Side-chain replacements in a minibinder against aldoketomutase

The target is aldoketomutase: MAKAIHTMIRVLDADKSVAFYNQAFGLDIAERIDFETFTLIYLRNEEADFEVELTVNKGRTEPYNLGDGYGHLAVAVDDVDAEHARFRELGFKVGNLVDFRNNGALLARFLFVEDPDGYKIEVLQRAGRYV

The starting binder, which is the first baseline: GSAPEEKFADRIRAAARRNGVTDEDKIEEGVDLAIEAAEKNDQRTFQDFLGDNKVSFQDVKELFHDYESAVEQQ

Every structure described here, and every gain, loss or lack of change in binding, is computed rather than measured.

1. Q43Y replaces a glutamine in the binder's third helix that rests against target V98. Carrying Q43Y, the binder is predicted to interact with the target more weakly than the baseline does. The variant has no reliable pose from which to read contacts, but the ring may be too bulky for this spot.

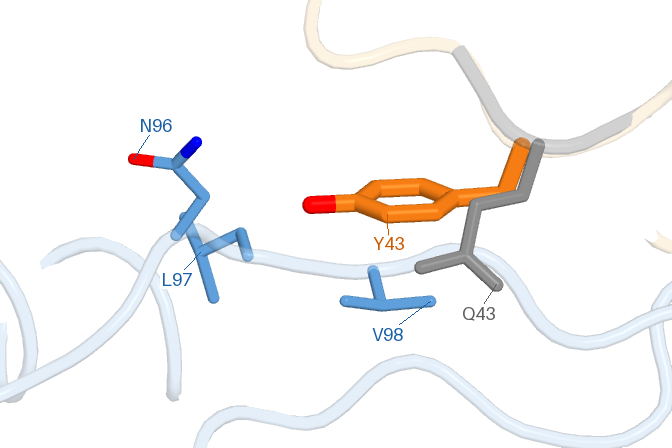
Q43Y near target N96, L97 and V98, with the old side chain in gray, the new one in orange and target residues in blue. Only one of the repeated predictions is pictured each time, with dashes for its possible hydrogen bonds; the description keeps to bonds found in a majority of the models.

2. E68S shortens a glutamate in the binder's fourth helix that lies against target N96 and hydrogen-bonds to its backbone and side chain. With E68S in place, predicted binding falls sharply. The bound arrangement is uncertain. Serine can form hydrogen bonds, but it probably lacks the reach to keep these.

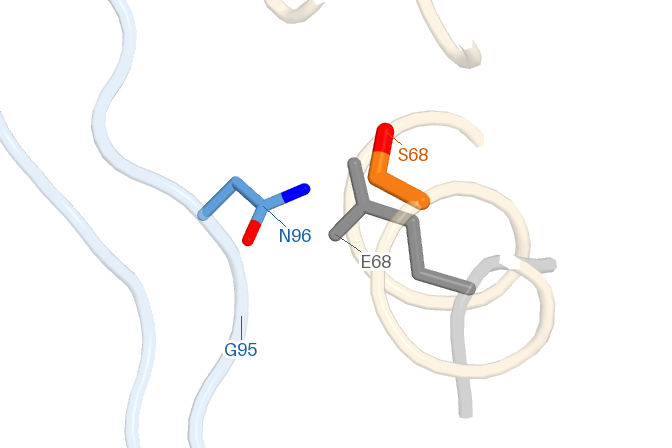
E68S beside target G95 and N96.

3. N41T alters a binder loop residue that also touches target N96. In this binder, N41T reduces modelled binding. No dependable pose emerges, though threonine, which branches close to the backbone, may suit the loop's shape less well than asparagine.

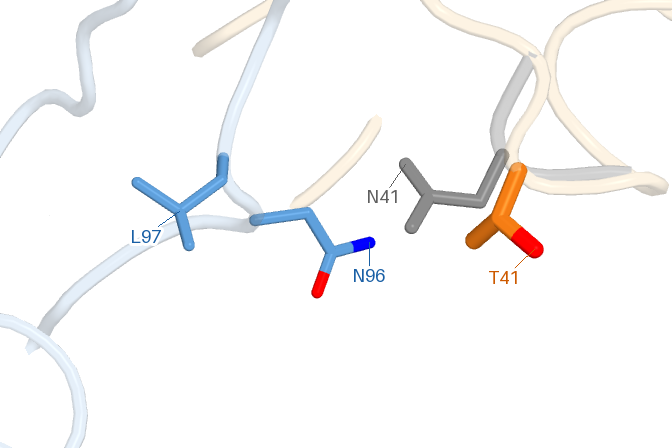
N41T, overlaid on the baseline pose, with target N96 and L97.

4. E62Y replaces a fourth-helix glutamate that hydrogen-bonds to target H72 and lies against F112 and K120. The replacement leaves the design a weaker binder in the prediction. Its new contacts cannot be assigned with confidence; one possibility is that tyrosine cannot reproduce the carboxylate's bond to H72.

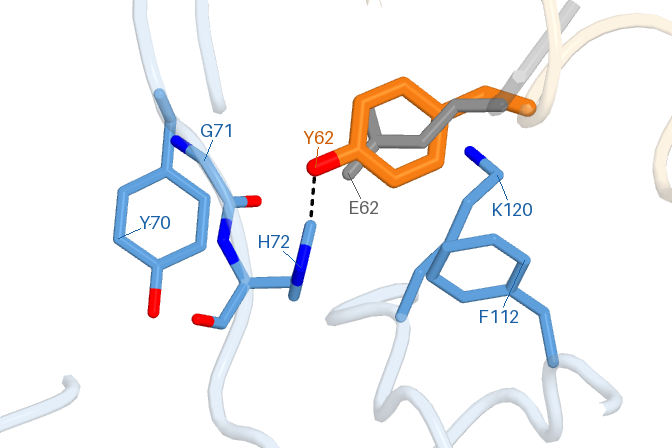
E62Y among target Y70, G71, H72, F112 and K120.

5. E68F puts an aromatic ring in place of the binder glutamate that bonds to target N96. Carrying E68F, the binder forms a much weaker computed interaction than the baseline, and its placement is unresolved. Since a small polar residue and a large nonpolar one both fare badly, this position probably needs reach and hydrogen bonding together.

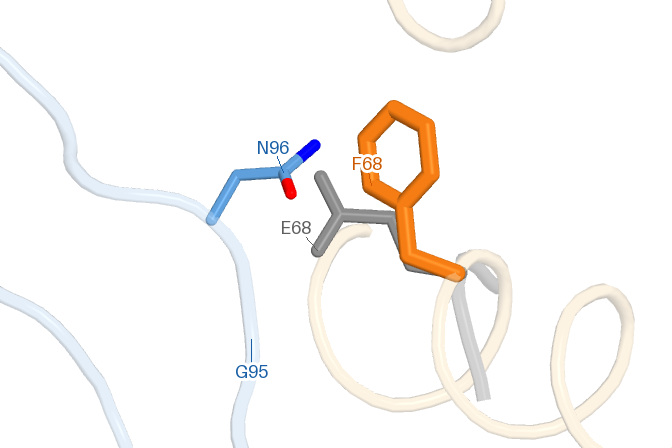
E68F beside target G95 and N96.

6. Q43W places tryptophan at the binder position where glutamine meets target V98. With Q43W in place, predicted binding drops steeply. There is no trustworthy pose to inspect, but tryptophan costs more than the smaller tyrosine, which suggests that room is limited.

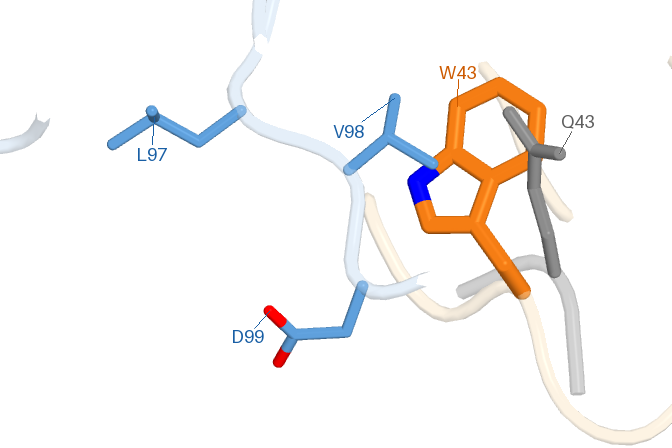
Q43W near target L97, V98 and D99.

7. S69V replaces a fourth-helix serine that only grazes target K93 and E114. In this binder, S69V greatly boosts predicted binding, and the variant becomes the baseline. V69 sits against target K93, while binder H65 gains contact with target V113. Valine's methyl groups probably cover the hydrocarbon stem of the lysine, which offers a nonpolar surface despite its charged tip.

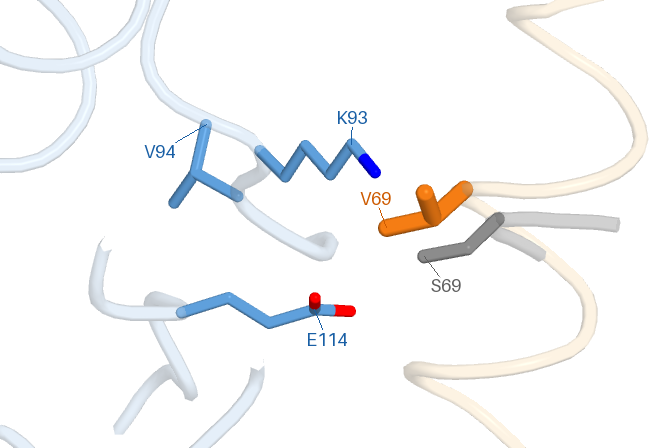
S69V with target K93, V94 and E114.

8. H65W enlarges a fourth-helix histidine nestled among target V94, F112, V113, E114 and K120. The histidine also hydrogen-bonds to E114 and to the backbone of G95 and F112. H65W leaves the design a far weaker predicted binder, with no well-defined pose. Tryptophan likely overfills the site and cannot match the polar contacts of the smaller ring.

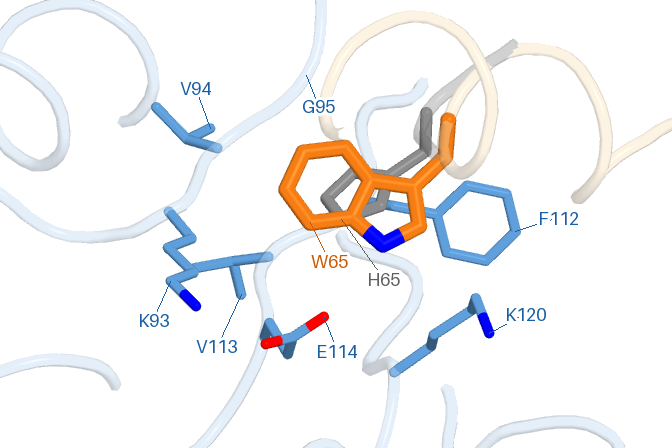
H65W amid target V94, G95, F112, V113, E114 and K120.

9. E72L removes the charge from a fourth-helix glutamate that forms a salt bridge with target R88. Carrying E72L, the binder is expected to hold the target much more weakly than the baseline does. The variant cannot be placed reliably, but leucine has no way to pair with arginine's charge, so the missing bridge is a plausible cause.

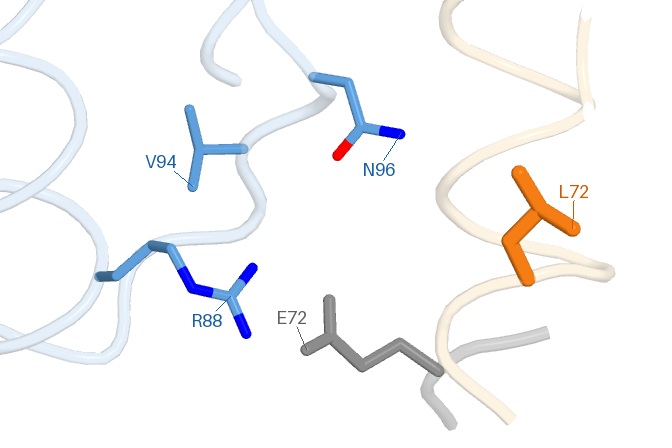
E72L, overlaid on the baseline pose, with target R88, V94 and N96.

10. F57Y adds a hydroxyl to a fourth-helix ring that contacts target F100 and F110. With F57Y in place, modelled binding rises, and the replacement joins S69V in the baseline. Y57 keeps F100 but no longer touches F110, and binder R44 now leans on target R101. A small shift in how the binder sits may be responsible, although the contacts do not clearly explain the gain.

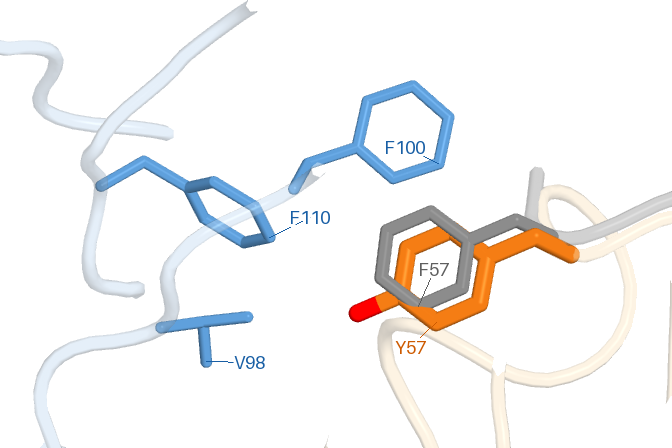
F57Y near target V98, F100 and F110.

11. E62I puts a branched nonpolar residue where the binder's glutamate bonds to target H72 and touches F112 and K120. In this binder, E62I strongly reduces computed binding. I62 still meets F112 and K120, but the bond to H72 is gone. Elsewhere, binder Y57 picks up target F110 and binder H65 loses target V113. Taken with E62Y, this suggests that packing cannot substitute for the glutamate's polar end.

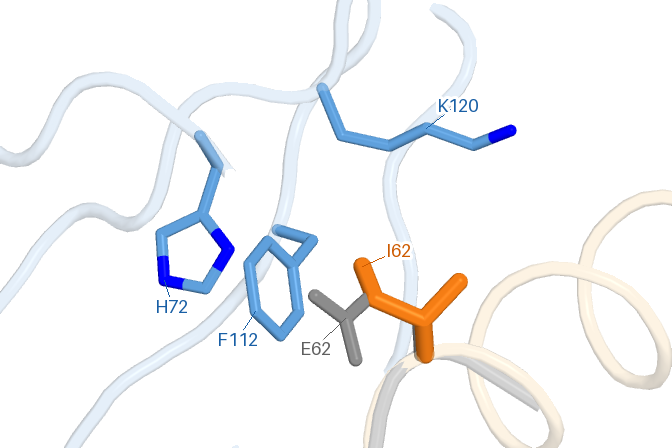
E62I with target H72, F112 and K120.

12. Q73E gives a negative charge to a glutamine near the end of the fourth helix that only brushes target K93. Q73E leaves the design about as good a binder by prediction, and is not carried forward. E73 does form a salt bridge with K93. At a probably exposed position like this, water may compete well enough to cancel the benefit.

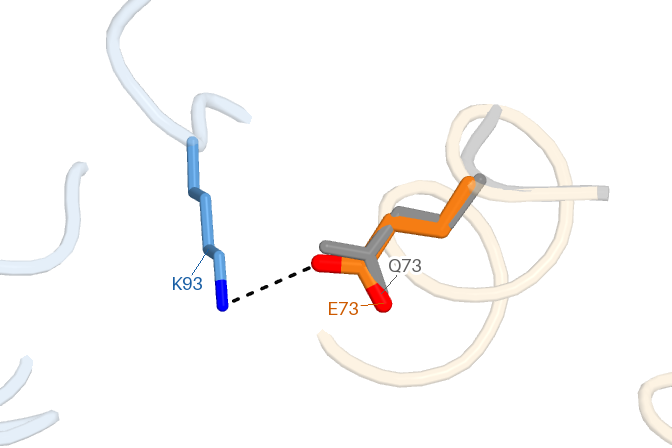
Q73E beside target K93.

13. H65I replaces the binder histidine that combines packing with hydrogen bonds to target G95, F112 and E114. Carrying H65I, the binder forms a weaker predicted interaction than the baseline. I65 touches target V94, G95, F112, V113 and K120 but makes none of those bonds, and binder Q47 loses its bond to the target R101 backbone. Isoleucine seems to fit better than tryptophan while lacking the polarity the site rewards.

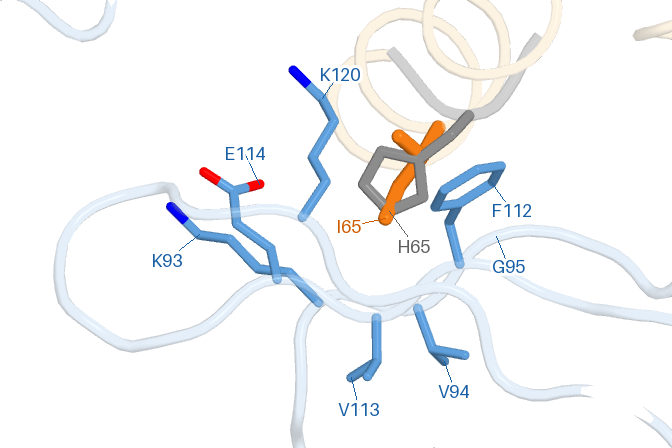
H65I amid target V94, G95, F112, V113, E114 and K120.

14. Q47Y replaces a third-helix glutamine that lies against target F100 and hydrogen-bonds to the backbone of D99 and R101. With Q47Y in place, computed binding falls a long way. Y47 retains the D99 bond and the F100 contact but not the R101 bond, and binder Q43 and R44 part from target V98 and R101, respectively. An amide can donate and accept hydrogen bonds along a strand, whereas the larger ring may push the helix away.

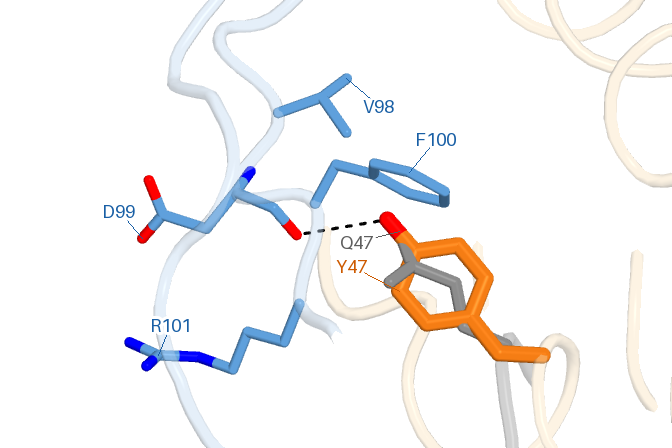
Q47Y along target V98, D99, F100 and R101.

15. R44E reverses the charge of a third-helix arginine that rests against target R101, although both are positive. In this binder, R44E greatly reduces predicted binding. E44 keeps the contact and adds a salt bridge with R101, so the contacts do not explain the loss. Pairing opposite charges is no guarantee of a better design.

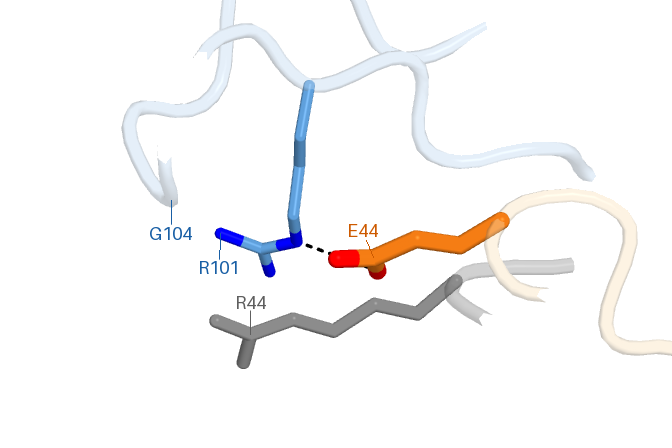
R44E near target R101 and G104.

16. K61R exchanges one positive residue for another in the fourth helix, where lysine touches target H72, F110 and F112 and forms a salt bridge with E122. K61R leaves the design a roughly equal binder in the model, so the baseline keeps lysine. R61 loses H72 but preserves the other contacts, suggesting that either long, positive side chain can serve.

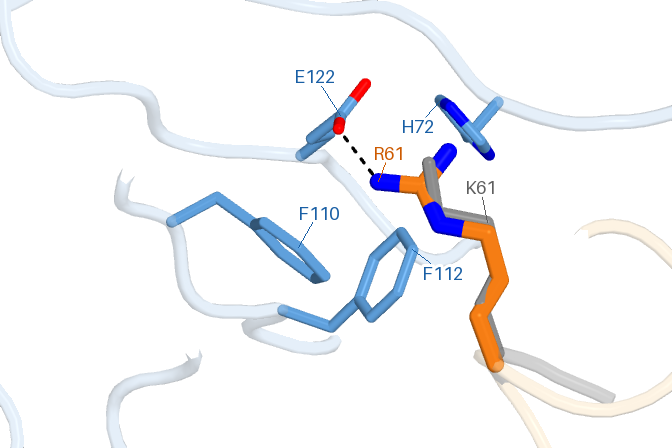
K61R with target H72, F110, F112 and E122.

17. Q73T shortens the binder glutamine that is in marginal contact with target K93. Carrying Q73T, the binder forms a predicted interaction that roughly matches the baseline's, and the replacement is not kept. T73 makes no lasting contact with the target. Together with Q73E, this implies that the position contributes little.

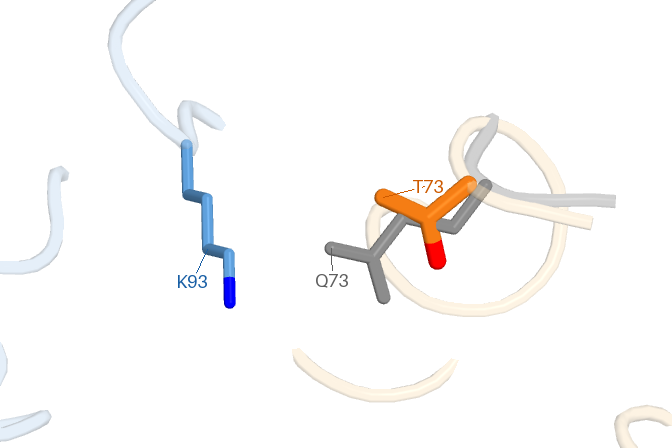
Q73T beside target K93.

The best design of the series carries S69V and F57Y. It is predicted to bind far better than the start, and its interface is modelled with confidence.

Its sequence is: GSAPEEKFADRIRAAARRNGVTDEDKIEEGVDLAIEAAEKNDQRTFQDFLGDNKVSYQDVKELFHDYEVAVEQQ

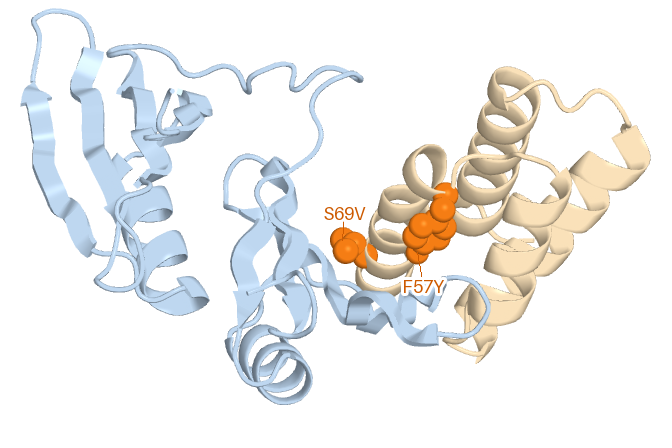
The whole final complex, with the target in pale blue, the binder in pale orange and the side chains of V69 and Y57 as orange spheres.

The predictions favor a binder whose fourth helix combines packing with specific polar contacts. That means histidine at 65, bonding to target E114 and the nearby backbone, and glutamates at 62, 68 and 72, facing target H72, N96 and R88, respectively. Position 61 takes lysine or arginine opposite target E122. Valine is strongly preferred to serine at 69, against target K93, and tyrosine is preferred to phenylalanine at 57, against target F100. Position 73 is indifferent to the replacements tried.

Elsewhere on the binder, the predictions favor glutamine at 47 to bond with the target's strand backbone, glutamine at 43, asparagine at 41 and arginine over glutamate at 44. They argue against large aromatic rings at 43, 47, 62, 65 and 68, against shortening E68, and against trading the polar groups at 62, 65, 68 or 72 for nonpolar ones.